The site on this thioredoxin family protein from Haloferacales posed a problem of mixed chemistry. A tryptophan, two valines and a leucine offered nonpolar surface, but they lay in loops among aspartates and an arginine, next to a helix bearing glutamine and asparagine. A binder had to cover the hydrophobic groups while accommodating their charged and polar neighbours. The starting design was a helical minibinder of 67 residues.

Target sequence: MTVRLKDFYADWCGPCKTQDPILEDLEGDYPDVSFEKVNVDEEQDVANQYQVRSLPTVVVENEDGVVDRFVGVTQREDIEDALKQAGA

Starting binder sequence: GLEPFRRVREYLLREGGYILADRVFEVARLLRSEGISSLEEAKRKYKESDEIRIVLEKVARIYRRLQ

Computed backbone of the complex, before any changes:
Amino acid sequence: MTVRLKDFYADWCGPCKTQDPILEDLEGDYPDVSFEKVNVDEEQDVANQYQVRSLPTVVVENEDGVVDRFVGVTQREDIEDALKQAGA
Amino acid sequence: GLEPFRRVREYLLREGGYILADRVFEVARLLRSEGISSLEEAKRKYKESDEIRIVLEKVARIYRRLQ
Repeated sequence: MTVRLKDFYADWCGPCKTQDPILEDLEGDYPDVSFEKVNVDEEQDVANQYQVRSLPTVVVENEDGVVDRFVGVTQREDIEDALKQAGA
Repeated sequence: GLEPFRRVREYLLREGGYILADRVFEVARLLRSEGISSLEEAKRKYKESDEIRIVLEKVARIYRRLQ
């Protein structure tokens, strides 16, 4: 399975800065997962497609679709569980 | 006043920019609670690296386009 993580953020989002190091640590441990940052002010269509309405939002997906989504600062354990569920 | 914030929020809602629209509303509400009555007054309070200043600059840029 091709596993992807989308990190929806904006430059004005303080809590997004708290989320960043958590995702950076995960990315280091999951080199086969595609970590994509989505700036919602620049990619409004993508944010709307995923129905993202608050920040930060993390979406874990694979070829079958969205596996899980997390609204608000989310700890490593919960995201890691979703990555494994997606096939990582 | 803070009319630029209302105008920019209405524009963003029409264009599908819901996340920024909500943030613009929140910032306008904060400014009113602090007795700040204009975009220029707000820019003097919030420095360039401040997350609120980023929103103020986006409001100013969009509002100019609406004129």

All structures and outcomes here were computed by a model, and none was measured in a laboratory. In the starting complex, the target's W12 was surrounded by binder residues I19, L20 and R23 of helix 2 and E51, I54, V55 and K58 of helix 4. Binder Y18 lay against target N48 and R53. Each design carried one substitution and was compared with the current lead, initially the starting design.

The substitution of V to A at position 55 was predicted to be strongly affinity-reducing. The valine, in helix 4, had rested against target W12, whereas the alanine design could not be placed reliably on the target. A lone methyl group probably supplied too little nonpolar surface for the indole ring.

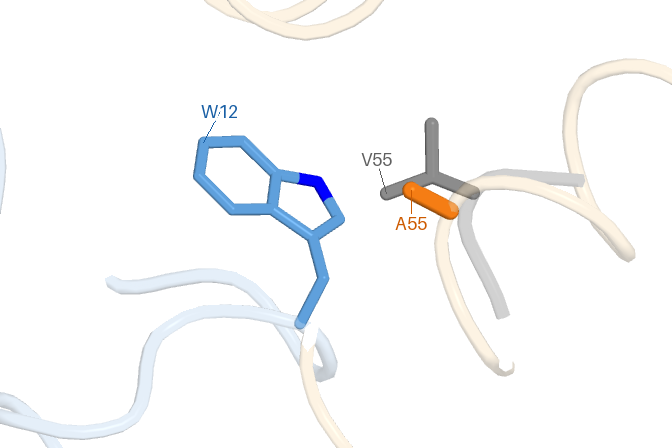
V to A at position 55 beside target W12, with the old side chain in gray, the new one in orange and the target in blue. Here and below, any dashes link polar atoms that lie close in one sampled model; the discussion ignores those that don't recur across predictions.

For I to A at position 54, modelled binding was weaker than in the current lead. The isoleucine had reached both D11 and W12 of the target from helix 4. Alanine kept only the W12 contact, suggesting that the longer side chain was useful for covering more of this loop.

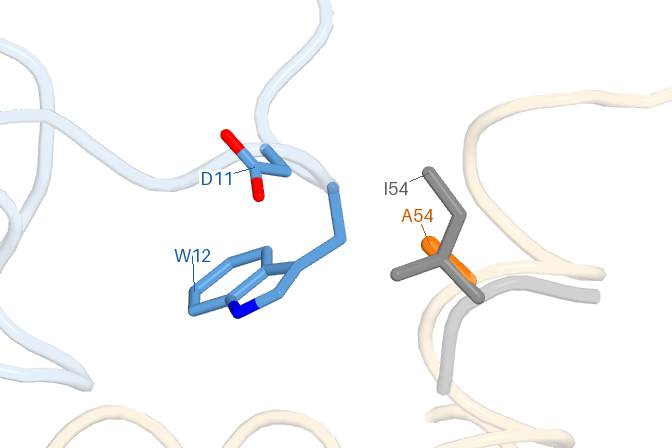
I to A at position 54, with target D11 and W12.

With K to W at position 58, predicted affinity diminished greatly. The lysine, also in helix 4, had lain along target W12 and formed a salt bridge with target D41. No dependable complex emerged with tryptophan, which cannot pair with a carboxylate by charge and may have been too bulky for the space.

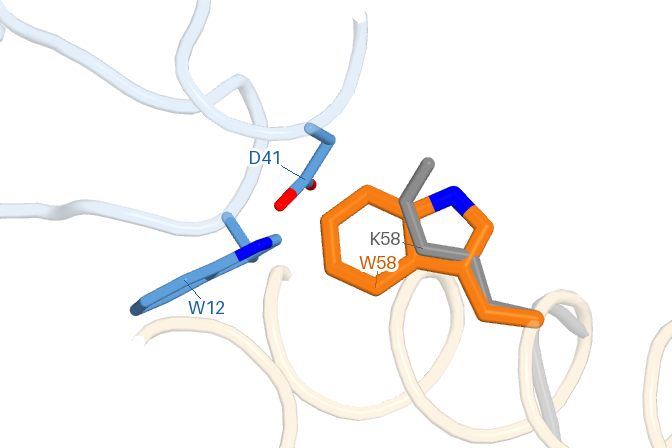
K to W at position 58, overlaid on the earlier pose, with target W12 and D41.

The design carrying K to D at position 58 was also annotated as a large loss in predicted affinity, and its binding mode was unresolved. Aspartate would put a negative charge near target D41 and shorten the aliphatic stretch available to W12. Either effect could have contributed.

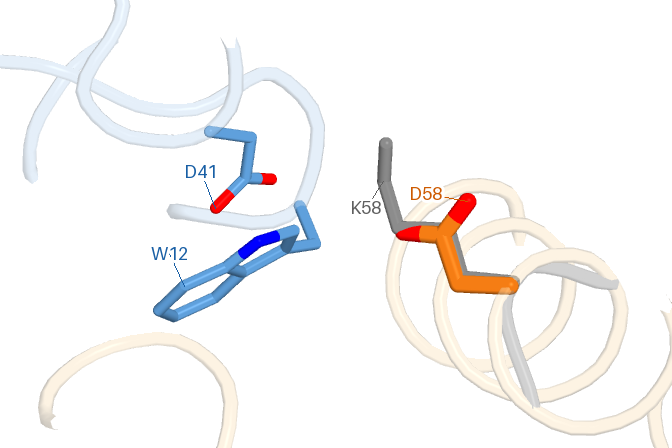
K to D at position 58, overlaid on the earlier pose, with target W12 and D41.

Changing R to E at position 23 weakened computed binding markedly. From helix 2, the arginine had contacted target W12, and the glutamate design found no well-defined position. Arginine can lay its flat, cationic end against an aromatic ring, an interaction that a carboxylate is poorly suited to replace.

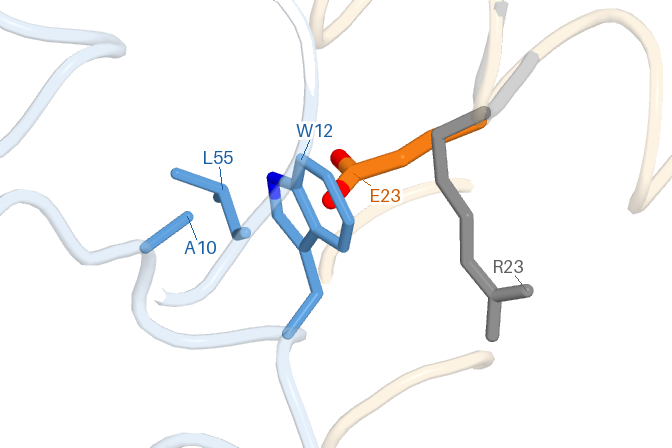
R to E at position 23, overlaid on the earlier pose, with target A10, W12 and L55.

The substitution of I to R at position 19 left expected affinity far below that of the current lead. This helix 2 isoleucine had sat among target W12, V40, V52, R53 and L55, and the arginine design had no credible docking arrangement. A long, charged side chain was presumably hard to fit into a largely nonpolar patch bordered by another arginine.

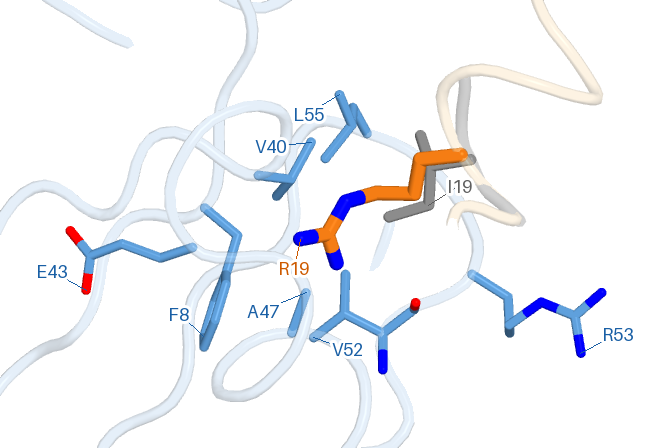
I to R at position 19, overlaid on the earlier pose, with target residues including V40, V52, R53 and L55.

The prediction for R to D at position 23 was a severe reduction in affinity. As with glutamate, the arginine's contact with target W12 gave way to an uncertain complex. Both acids shortened the side chain and reversed its charge, so these designs could not separate the two effects.

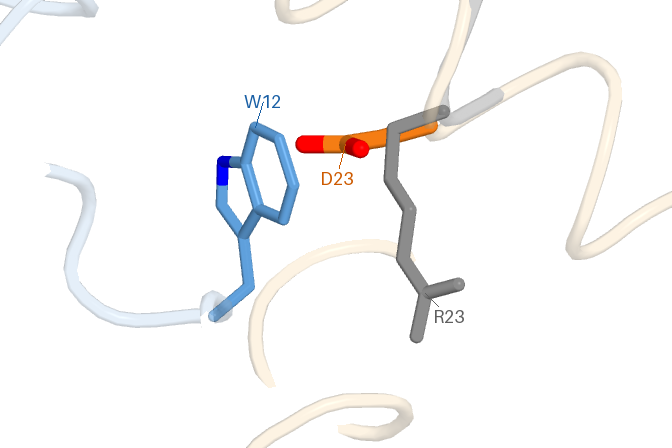
R to D at position 23, overlaid on the earlier pose, with target W12.

For G to Y at position 16, modelled binding was much weaker. The glycine lay in the loop before helix 2 and hydrogen-bonded to target N48 through its backbone. The tyrosine design could not be positioned with confidence, perhaps because the ring obstructed this close approach or the loop needed a conformation favoured by glycine.

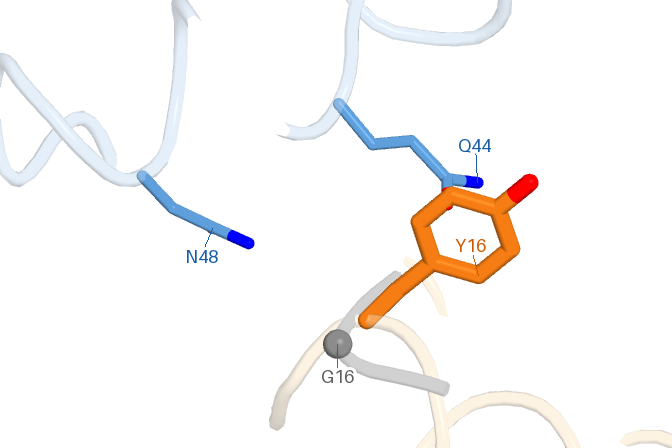
G to Y at position 16, overlaid on the earlier pose, with target Q44 and N48.

With D to P at position 22, predicted affinity fell steeply. The aspartate had only grazed target R53, yet the proline design lacked a reliable bound structure. So marginal a contact explained little. More plausibly, proline, which has no backbone amide hydrogen, disturbed helix 2 and the interface residues it carried.

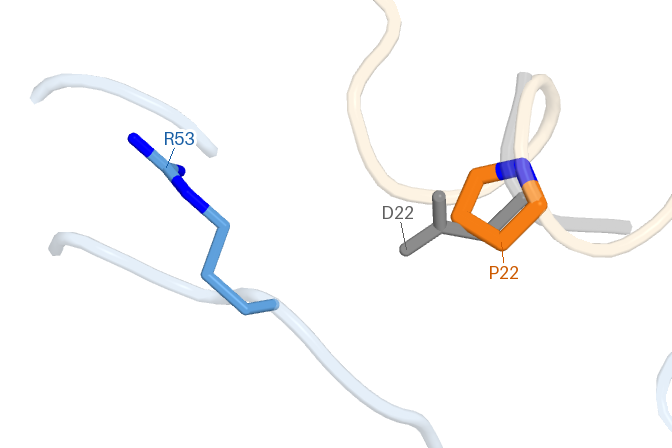
D to P at position 22, with target R53.

The substitution of E to S at position 51 was predicted to be affinity-enhancing, and this design became the current lead. The glutamate in helix 4 had touched target W12 and G14, while serine touched only W12. The gain therefore did not come from added contact. Removing a larger, charged group from beside the target loop may have eased crowding or the cost of shedding water.

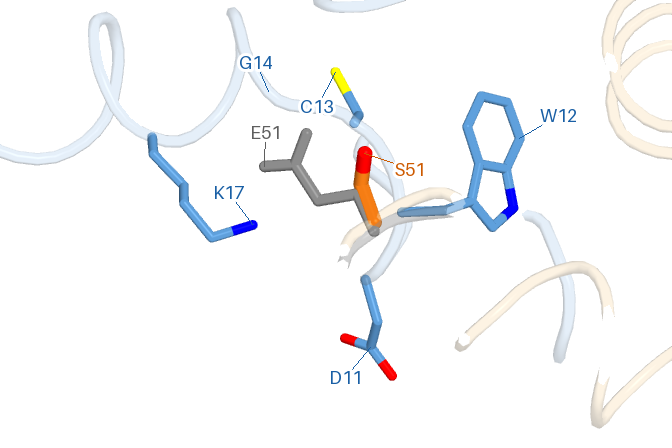
E to S at position 51, with target D11, W12, C13, G14 and K17.

For S to A at position 51, computed binding was far weaker than in the new lead. Serine had contacted target W12, but the alanine design yielded no trustworthy complex. Small size alone was thus insufficient. The hydroxyl may have mattered, although no hydrogen bond to the target was identified that would account for the difference.

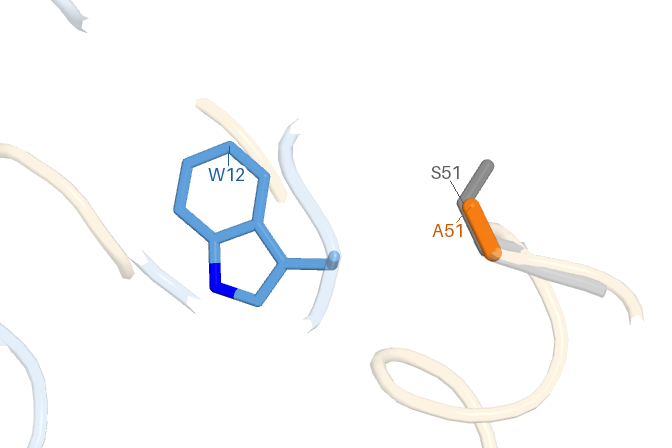
S to A at position 51, overlaid on the earlier pose, with target W12.

With I to A at position 19, predicted affinity was roughly retained, and the current lead kept its isoleucine. Alanine still touched target W12 and R53 but lost V40, V52 and L55. Elsewhere, salt bridges appeared between binder D22 and target R53 and between binder K58 and target D11, possibly offsetting the lost packing. The position tolerated a small nonpolar residue much better than it had arginine.

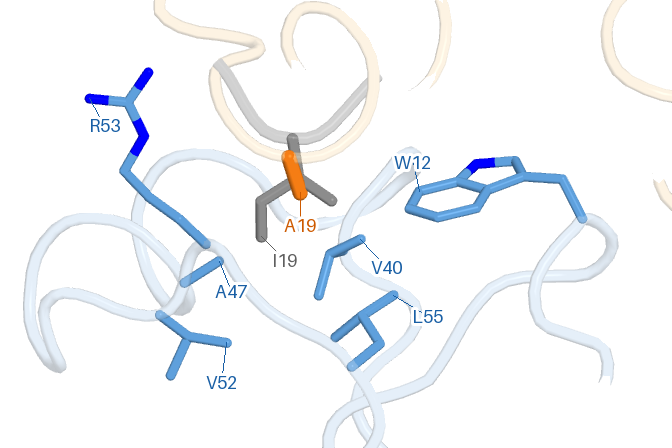
I to A at position 19, with target W12, V40, A47, V52, R53 and L55.

The design carrying G to F at position 17 was annotated with higher predicted affinity and became the current lead, retaining S51. The loop glycine had scarcely reached target Q44, whereas phenylalanine lay against both D41 and Q44. Binder E15 also gained a backbone hydrogen bond to Q44. The ring probably covered unused surface and helped settle the neighbouring backbone against the target.

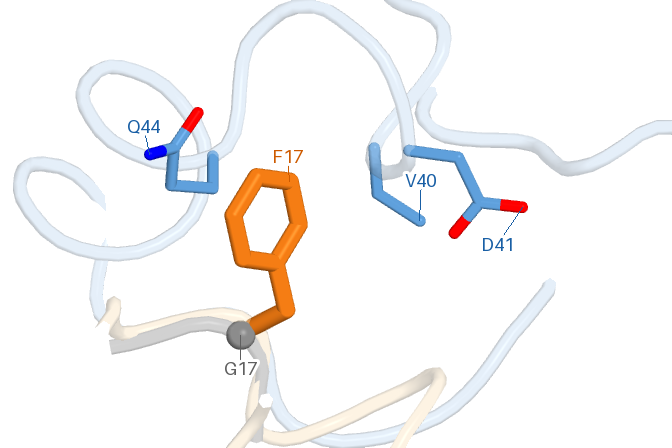
G to F at position 17, with target V40, D41 and Q44.

Changing G to L at position 16 weakened modelled binding sharply. The glycine's backbone hydrogen bond to target N48 was replaced by an unresolved binding mode. An aliphatic and an aromatic side chain had now fared similarly here, which suggested a need for glycine's compactness or backbone freedom.

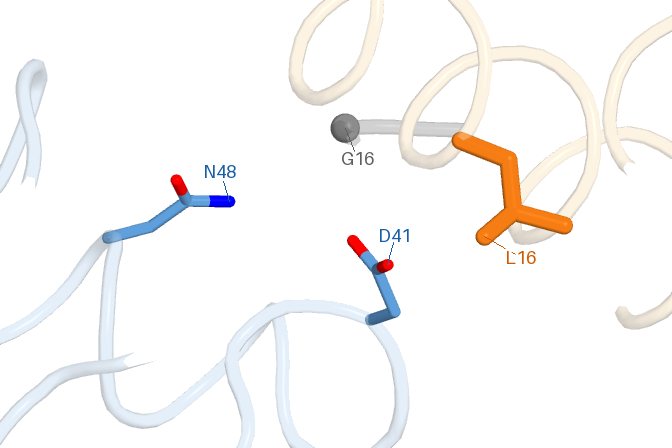
G to L at position 16, overlaid on the earlier pose, with target D41 and N48.

The substitution of V to L at position 27 left expected affinity greatly diminished. The valine in helix 2 had made no consistent target contact. Leucine reached target W12, but the binder shifted, and its I19, D22 and R23 gained contacts with target A47, S54 and V40, respectively. The backbone hydrogen bonds from binder E15 to Q44 and from G16 to N48 were lost, as was the F17 contact with D41. The new packing apparently did not compensate for displacing the loop.

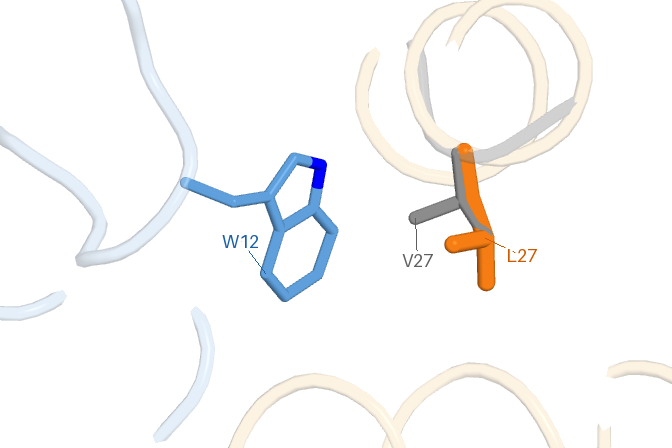
V to L at position 27, with the old binder overlaid on the new pose and target W12 drawn.

The substitution of E to Q at position 15 was predicted to be affinity-reducing. The glutamate, at the end of helix 1, had formed a backbone hydrogen bond with target Q44, which the glutamine design only brushed. Because that bond used the main chain, the effect was probably indirect, with the loss of charge altering local geometry.

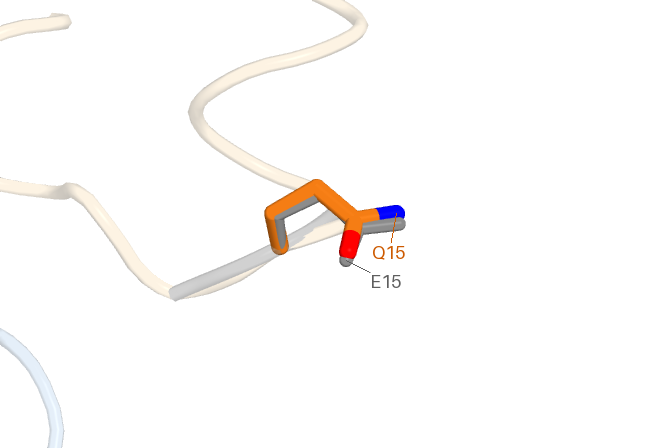
E to Q at position 15, with no target residue close enough to be drawn.

For K to E at position 58, computed binding was much weaker than in the current lead. The lysine's W12 contact and D41 salt bridge gave way to no dependable arrangement on the target. Glutamate, though longer than aspartate, would still face D41 with a like charge. All three replacements had removed the positive charge, supporting the inference that the salt bridge mattered.

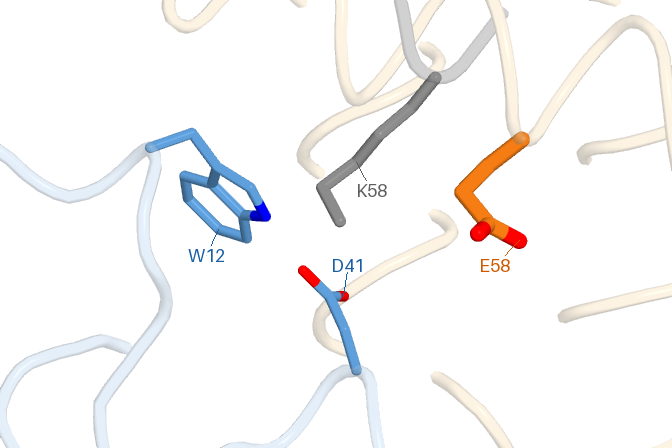
K to E at position 58, with target W12 and D41.

With V to P at position 55, predicted affinity improved, and the design became the current lead. Proline maintained the valine's contact with target W12. Binder L20, S51 and K58 lost theirs, while K58 added packing against target D41 to its salt bridge. Unlike alanine, proline preserved a compact group of three side-chain carbons, and its constrained backbone may have adjusted helix 4 favourably. The contacts alone did not establish the cause.

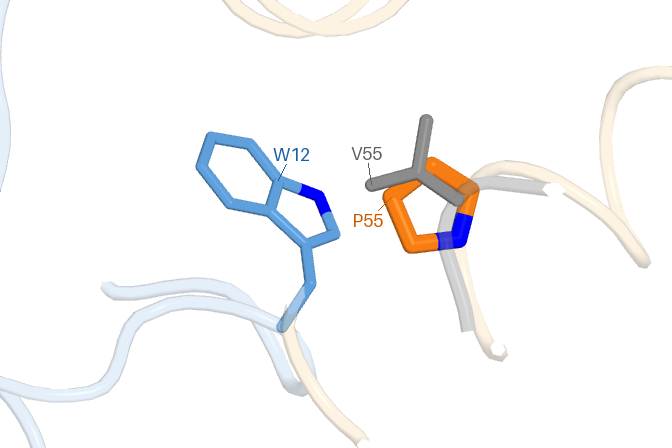
V to P at position 55, with target W12.

The design carrying F to L at position 17 was annotated as a large loss in predicted affinity. Phenylalanine had spanned target D41 and Q44, but leucine reached only Q44. Hydrophobic character was apparently not enough, and the broad, flat ring probably fitted this surface better than a branched chain.

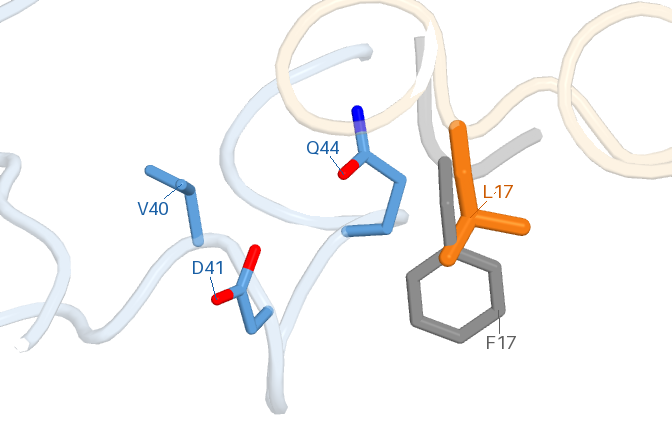
F to L at position 17, with target V40, D41 and Q44.

The best design overall combined E to S at position 51, G to F at position 17 and V to P at position 55. It was predicted to bind far better than the starting design, and its interface was modelled with confidence.

Final binder sequence: GLEPFRRVREYLLREGFYILADRVFEVARLLRSEGISSLEEAKRKYKESDSIRIPLEKVARIYRRLQ

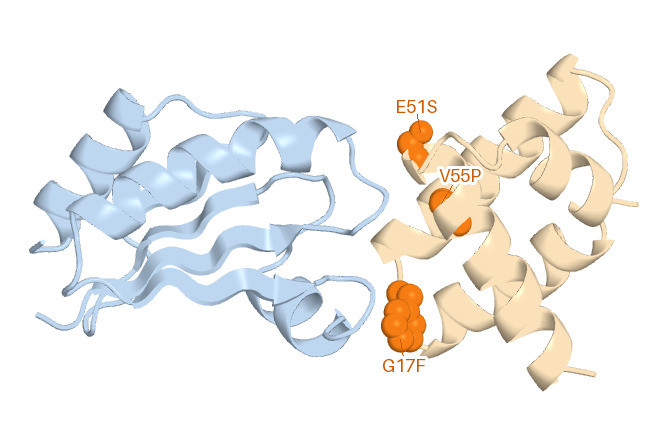
The final complex, with the target in pale blue, the binder in pale orange and the side chains that differ from the start as orange spheres.

Taken together, the predictions favoured a binder that surrounded target W12 with I19, R23, I54 and P55. Position 54 benefited from the reach of isoleucine, position 55 from proline over valine or alanine, and position 23 from arginine over either acid. Position 19 suited a nonpolar residue facing target V40, V52 and L55, with alanine about as acceptable as isoleucine. Serine was preferred at position 51, although it no longer contacted W12 in the final complex.

On the polar side of the site, the predictions favoured lysine at position 58 to pair with target D41 and an aromatic ring at position 17 to cover D41 and Q44. Glutamate at position 15 and glycine at position 16 supported backbone hydrogen bonds to Q44 and N48. Binder Y18 and L20 also contacted the target but were never varied. The changes to avoid, by the same predictions, were acids at positions 23 and 58, tryptophan at 58, arginine at 19, bulky residues at 16, proline at 22, and added bulk at 27 that pulled the binder's loop out of place.